The target was a DUF2274 domain-containing protein.

Target sequence: MSKLRLGPIAEDRPVKVTVELSGGVMRDLADYARVHARANGLTEPLPVERLIAPMIERFMSGDREFGKLRRRS

Starting binder: SNSSSTRSALALLLALILYAIAQALEEVESESDEPRVRLYLKDEGGNDFAESEMTFPKRDAPALRETGERYLERYLRS

Computed backbone of the complex, before any changes:
């Protein structure tokens, strides 16, 4: 019902979030991509862009405190 | 040789990302319950390093913030 009223069009403009990374964090992220490729039999690492969301989801799914916090709301 | 070090650095990455997303969700003017978030990761020179898009319900913002703060504290104590 509320999806039928014409309010702000959220799907048109994503919320931009920018994070700057140190060289150390960038190298560790690249290392993560290499380990992932090796574990999954890939010839070369996937672009980091494709790993960010799955990595966040996997890390969060294993976080019991986050799961508890999320369910309280 | 660097497995535990790698997990600490990923904790910092996650802390930065989760905190930034939580803040954006709390500030977004959209009436959508699940705004799309476009994440830009940049190097120290401001160049695009990676770009990703994900969706979070706005109600996750307090949990994301607390989780990001927890990960940051772990990193700083490591």
């Amino acid at each position: 019902m509320s999806k039928l009223r014409l309010g702000p069009i959220a799907e048109d403009r994503p919320v931009k979030v920018t994070v700057e990374l140190s060289g150390g964090v960038m190298r560790d992220l690249a290392d993560y991509a290499r380990v992932h490729a090796r574990a999954n039999g890939l010839t070369e690492p996937l672009p980091v862009e494709r790993l960010i969301a799955p990595m966040i989801e996997r890390f969060m799914s294993g976080d019991r405190e986050f799961g508890k916090l999320r369910r309280r709301s | 040789s660097n497995s535990s070090s790698t997990r600490s650095a990923l904790a910092l990455l996650l802390a930065l990302i989760l905190y930034a997303i939580a803040q954006a969700l709390e500030e977004v003017e959209s009436e959508s319950d699940e705004p799309r978030v476009r994440l830009y990761l940049k190097d120290e020179g401001g160049n695009d390093f990676a770009e990703s898009e994900m969706t979070f319900p706005k109600r996750d913002a307090p949990a994301l913030r607390e989780t990001g703060e927890r990960y940051l504290e772990r990193y700083l104590r490591s």

All structures and binding outcomes described here were computed, and none was measured.

## Round 1: L39N, L41Q, R70K

On the binder's first strand, L39 rested against target V17, and L41 against target L21 and I52. In its second helix, R70 formed a salt bridge with target D63 and touched E65. For binding to the target, L39N, L41Q and R70K together were predicted to be severely detrimental.

The variant could not be placed reliably, so the starting design remained the current lead. Putting polar amides into hydrophobic contacts probably cost more than the conservative lysine did.

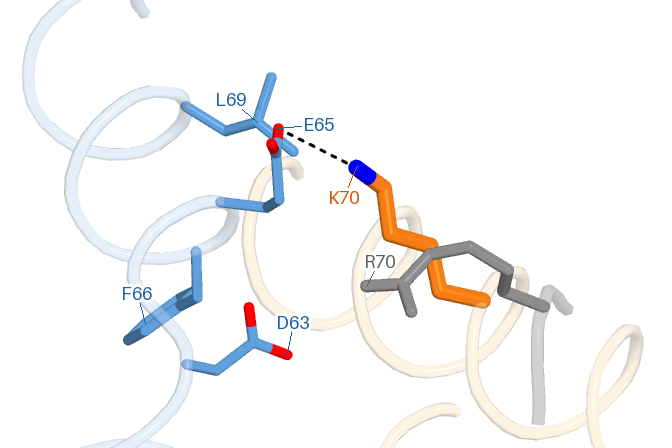
R70K near target D63, E65, F66 and L69, with the old side chain gray, the new one orange and target residues blue. These views use one predicted model apiece and draw its polar contacts as dashes; the text follows the consensus of the predictions, so the two can differ.

## Round 2: Y40E

Binder Y40 lay against target K16 and made backbone hydrogen bonds with V17 and V19. According to the prediction, Y40E made the binder no better or worse at holding the target, and it was not kept.

Glutamate preserved all these contacts. The backbone pairing seemed to matter more here than the side chain, even one opposite in charge to target K16.

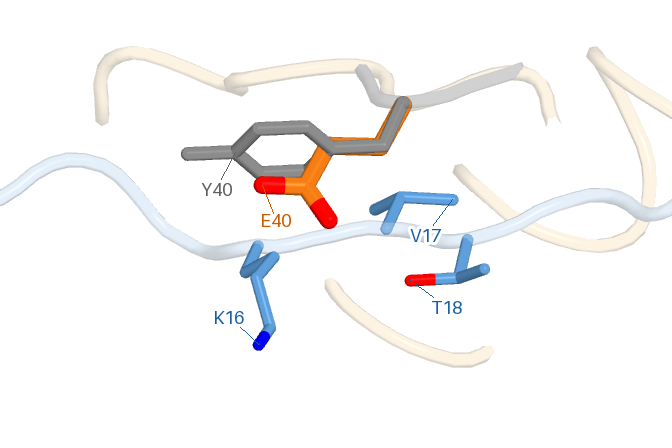
Y40E beside target K16, V17 and T18.

## Round 3: L18F, E53P

Binder L18, in the first helix, contacted target M60, while binder E53, on the second strand, grazed target P14. L18F with E53P left the design a much weaker predicted binder.

Binder F18 still met target M60, now joined by binder F56, and P53 reached target A53. These contacts did not explain the loss. Proline, which lacks a backbone amide hydrogen, may have disturbed the binder's sheet.

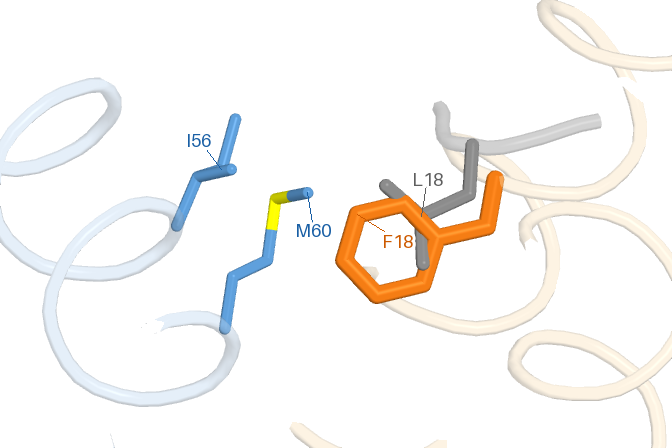
L18F beside target I56 and M60.

## Round 4: L12F, I21E, K42V

Binder L12 touched target V25, I21 brushed target V17, and K42 lay along target T18 and E20. In the presence of L12F, I21E and K42V, modelled binding appeared diminished.

F12 and V42 kept their predecessors' contacts, but E21 had no stable partner. Elsewhere, binder L13 lost target V25, while binder L10 and L41 gained target F59 and V19, respectively. A charge beside the target's hydrophobic strand was a plausible cause, though not an isolated one.

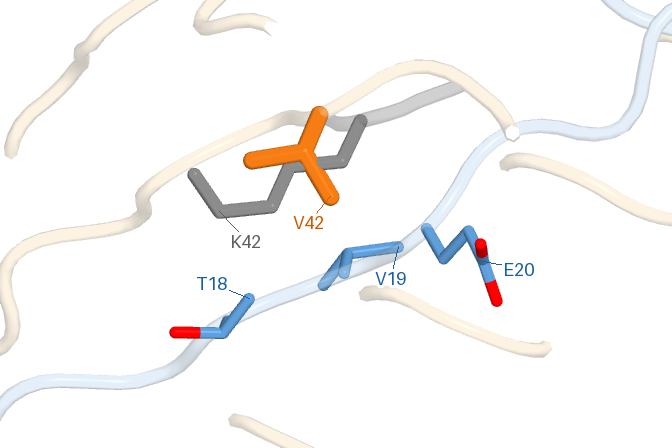
K42V beside target T18, V19 and E20.

## Round 5: R36D, R38L, K42R

Binder R36 and R38 both leaned on target P14, and K42 on target T18 and E20. Predicted binding after R36D, R38L and K42R was essentially unchanged, and the current lead stood.

L38 let go of target P14 and R42 of target E20, with a few contacts gained elsewhere. All three positions kept their backbone hydrogen bonds to the target strand, which probably explained their tolerance.

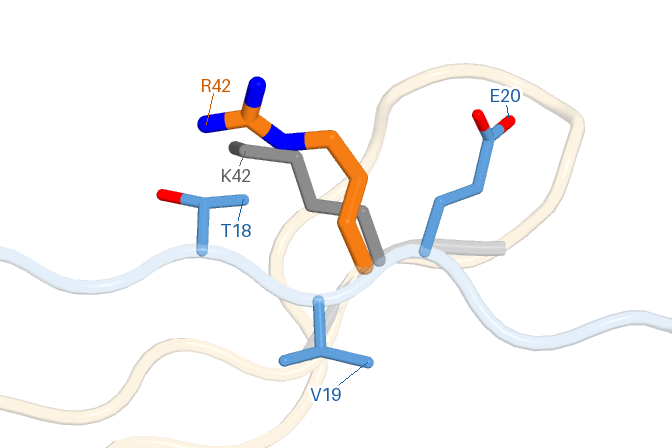
K42R beside target T18, V19 and E20.

## Round 6: E53R, R70Q

Binder E53 only skimmed target P14, whereas binder R70 held the salt bridge to target D63. In the computation, E53R with R70Q appeared to compromise binding.

R53 hardly reached target A53, and Q70 made only glancing contact with target E65 and L69. Neutral glutamine could not replace the charge pair, making it the likelier culprit.

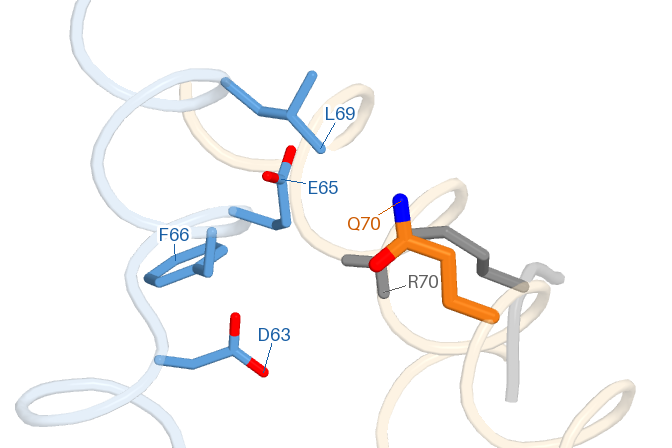
R70Q among target D63, E65, F66 and L69.

## Round 7: L13S, A50S, R70Q

Binder L13 nestled among target L21, V25, L29 and M55. Binder A50 touched target V48 and E49, and binder R70 paired with target D63. For predicted binding, L13S, A50S and R70Q were detrimental.

S13 scarcely reached the pocket, S50 kept only target E49, and the salt bridge disappeared again. Binder I17 and F49 also lost target I56 and V48, respectively. Serine was probably too small and polar to replace L13, although R70Q may have shared the blame.

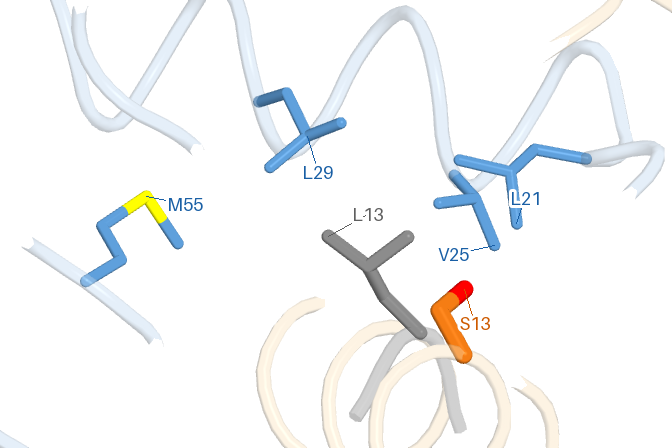
L13S among target L21, V25, L29 and M55.

## Round 8: A24S, L39V, E44H

Binder A24 grazed target V15 and V17, L39 rested on target V17, and E44 met target S22. According to the prediction, A24S, L39V and E44H made the binder worse at holding the target.

S24 stayed peripheral, V39 nearly lost target V17, and binder L13 lost target V25. New hydrogen bonds, from H44 to target L21 and from binder R59 to target S73, did not compensate. Valine may have been too short for position 39.

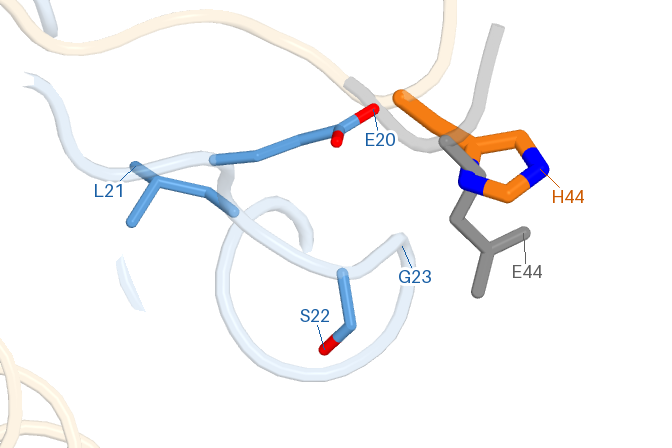
E44H near target E20, L21, S22 and G23.

## Round 9: A9S

Binder A9, in the first helix, sat against target D28. A9S left the design a stronger predicted binder, and this variant became the current lead.

Serine kept the contact and added a hydrogen bond to target D28. As the only substitution, it earned the credit, most likely because its small hydroxyl group suited the neighboring carboxylate.

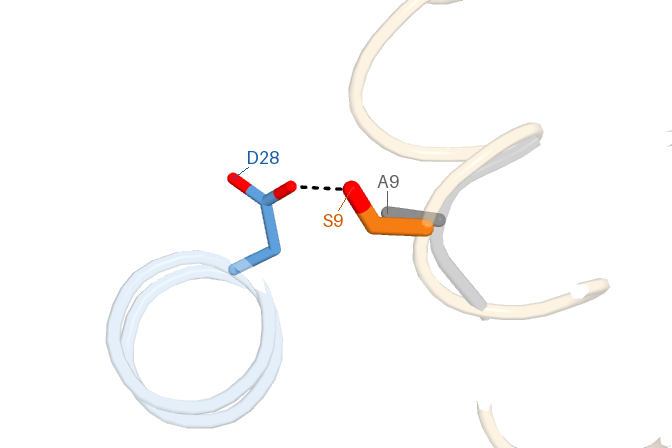
A9S beside target D28.

## Round 10: L10M, A15G

Binder L10 touched target Y32, while A15 had no lasting target contact. With L10M and A15G present, modelled binding appeared enhanced, and both were carried forward.

M10 lay against target D28 and L29 instead, and G15 remained out of contact. Flexible methionine may have fitted the target helix better, but an indirect effect of glycine could not be excluded.

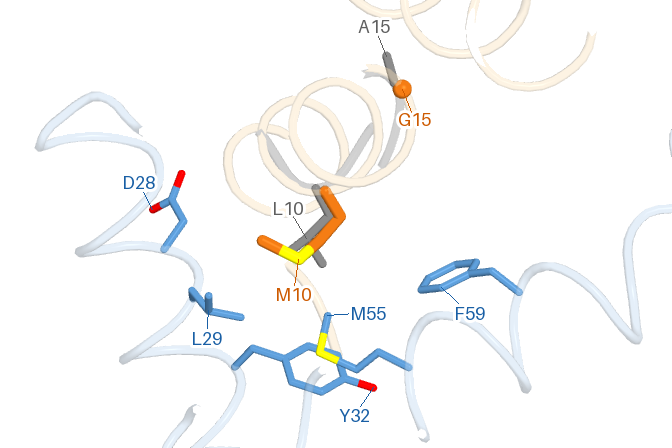
L10M and A15G with target D28, L29, Y32, M55 and F59.

## Round 11: L16T, P57M, D60P

Binder L16 contacted target V19, P57 had no regular partner, and D60 formed a salt bridge with target R70. Predicted binding after L16T, P57M and D60P was reduced.

T16 still met target V19, and M57 stayed unengaged. P60 touched target R70 without pairing with its charge. Binder L64 gained target M60, while binder S52 lost target I52. The missing salt bridge was a reasonable suspect, as was a reshaped approach to the second helix.

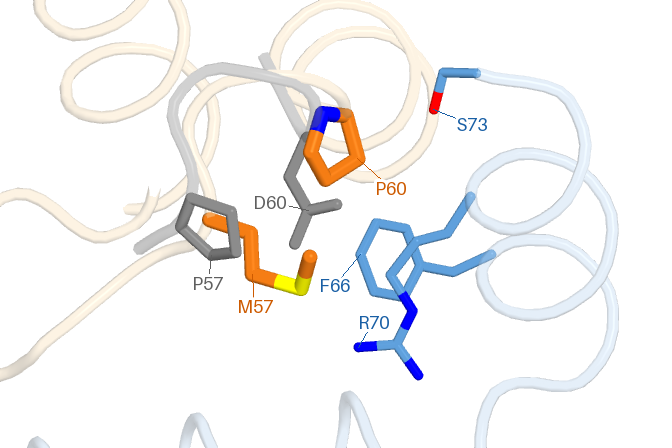
D60P and P57M with target F66, R70 and S73.

## Round 12: L18Q, E44N, E53P

Binder L18 met target M60, E44 met target S22, and E53 brushed target P14. As modelled, L18Q, E44N and E53P appeared to compromise binding.

Q18 largely withdrew from target M60. N44 added target G23 and a backbone hydrogen bond to L21, and P53 reached target A53. Among other shifts, binder L13 lost target L29 and binder L39 lost target V17. Poorer hydrophobic packing or the strand proline could have been responsible.

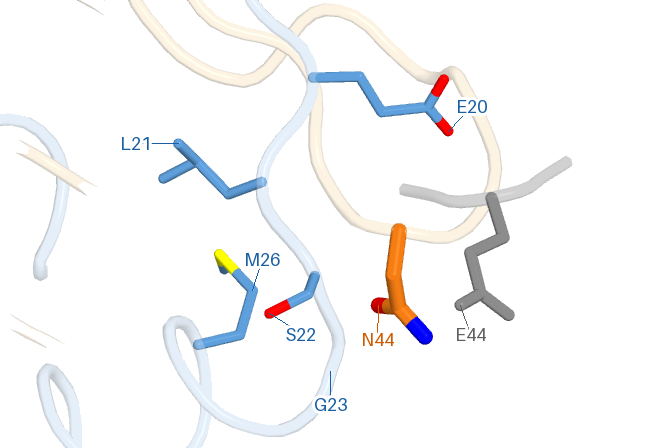
E44N near target E20, L21, S22, G23 and M26.

## Round 13: I21P, R38Y, E44P

In the current lead, I21 rested on target V17, R38 touched target P14 while pairing with the target strand, and E44 met target S22. For binding, I21P, R38Y and E44P were predicted to be highly detrimental.

No dependable binding arrangement emerged. Proline within the first helix probably disrupted the fold, though the other substitutions could have contributed.

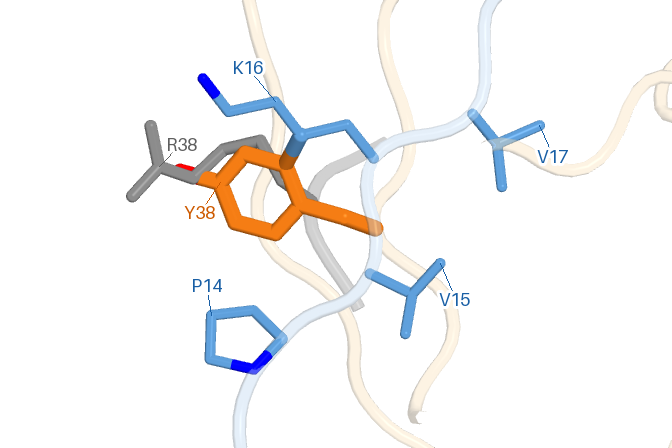
R38Y with target P14, V15, K16 and V17.

## Round 14: A11N, L14F, I21V

Binder A11 had no consistent target contact, L14 lay against target I56 and F59, and I21 touched target V17. According to the prediction, A11N, L14F and I21V made the binder better at holding the target, and all three entered the current lead.

F14 added target M55, N11 grazed target F59, and V21 retained target V17. Binder S5 gained a hydrogen bond to target D28 and binder Y71 contacted target F59, while binder M10 and L13 lost target D28 and V25, respectively. The aromatic ring may have filled the hydrophobic patch more fully, but it was not tested alone.

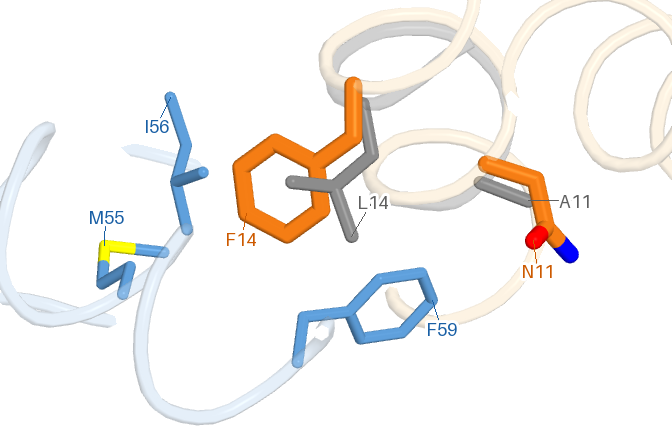
L14F and A11N near target M55, I56 and F59.

## Round 15: I17P, L18T, R36E

Binder I17 touched target I56, L18 touched target M60, and R36 by now had a salt bridge to target D12. I17P, L18T and R36E left the design a far weaker predicted binder.

Its placement was too uncertain for contacts to be read. Another helix proline was the likeliest cause. E36 might also have repelled target D12, although aspartate there had been tolerated in round 5.

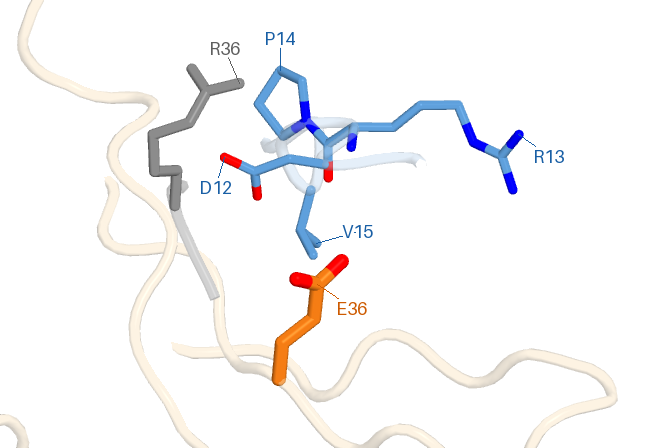
R36E, laid onto the earlier design's pose, near target D12, R13, P14 and V15.

## Round 16: T6I, S32K, L64M

Binder T6 skimmed target D28, loop residue S32 had no stable partner, and L64 contacted target F66. In the presence of T6I, S32K and L64M, computed binding appeared enhanced, and the variant became the current lead.

I6 spread across target D28, D31 and Y32, K32 formed a salt bridge with target D12, and M64 added target M60. Binder M10 gained target D28 and Y32, and F14 traded target M55 for M60. Broader packing and the new charge pair could each have helped.

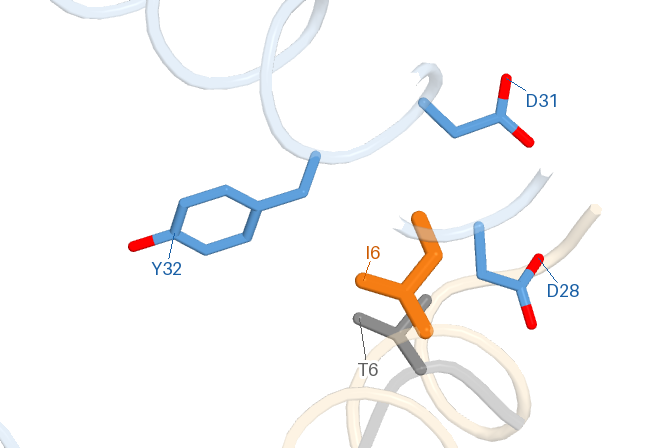
T6I beside target D28, D31 and Y32.

## Round 17: L18W, E44G, F56Y

Binder L18 contacted target M60, E44 touched target S22, and F56 lay against target I56 and M60. Predicted binding after L18W, E44G and F56Y was reduced.

W18 reached target I56, F59 and M60, but Y56 kept only faint contact, G44 merely brushed target L21, and binder M54 lost target A53. Bulky tryptophan may have crowded its neighbors, or glycine may have loosened the loop.

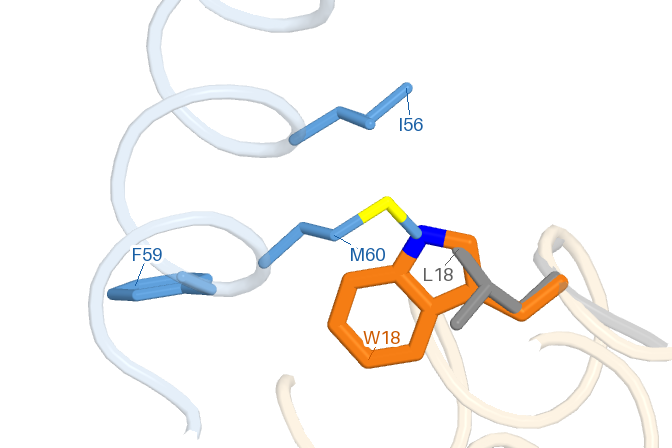
L18W beside target I56, F59 and M60.

## The resulting design

The best design came from round 16 and was predicted to bind far better than the start. It carried T6I, A9S, L10M, A11N, L14F, A15G, I21V, S32K and L64M, and its interface was modelled with confidence.

Final binder: SNSSSIRSSMNLLFGLILYAVAQALEEVESEKDEPRVRLYLKDEGGNDFAESEMTFPKRDAPAMRETGERYLERYLRS

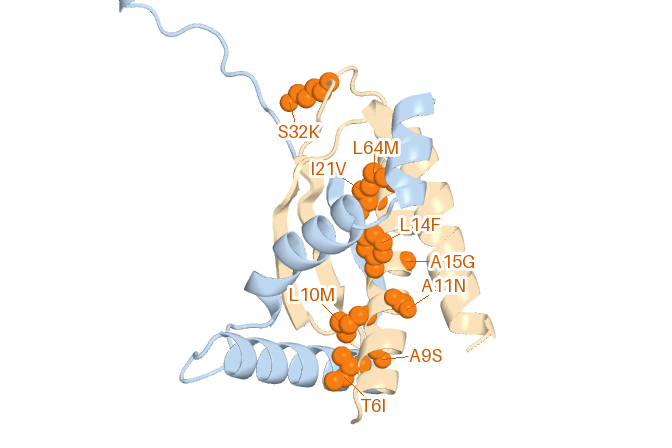
The final complex, with the target pale blue, the binder pale orange and side chains that differ from the start as orange spheres.

## What the target wanted

The predictions favored a binder strand paired with target V15 to L21 through the backbone of positions 36, 38, 40 and 42. Those side chains tolerated some change, while the better designs kept leucines at 39 and 41. They also favored hydrophobic binder residues I6, M10, L13, F14, I17, L18 and M64 against the target's helices. The preferred polar contacts were a small hydrogen-bond donor at binder position 9 for target D28, positive charges at binder 32 and 70 for target D12 and D63, and a negative charge at binder 60 for target R70. Only A9S was shown to help on its own.

The predictions disfavored variants with new prolines, especially in the first helix, with polar residues at binder 13, 18, 21, 39 or 41, with aromatics at 18, or without the salt bridges at 60 and 70. Each of these warnings came from combined substitutions, so none established the cost of a single change.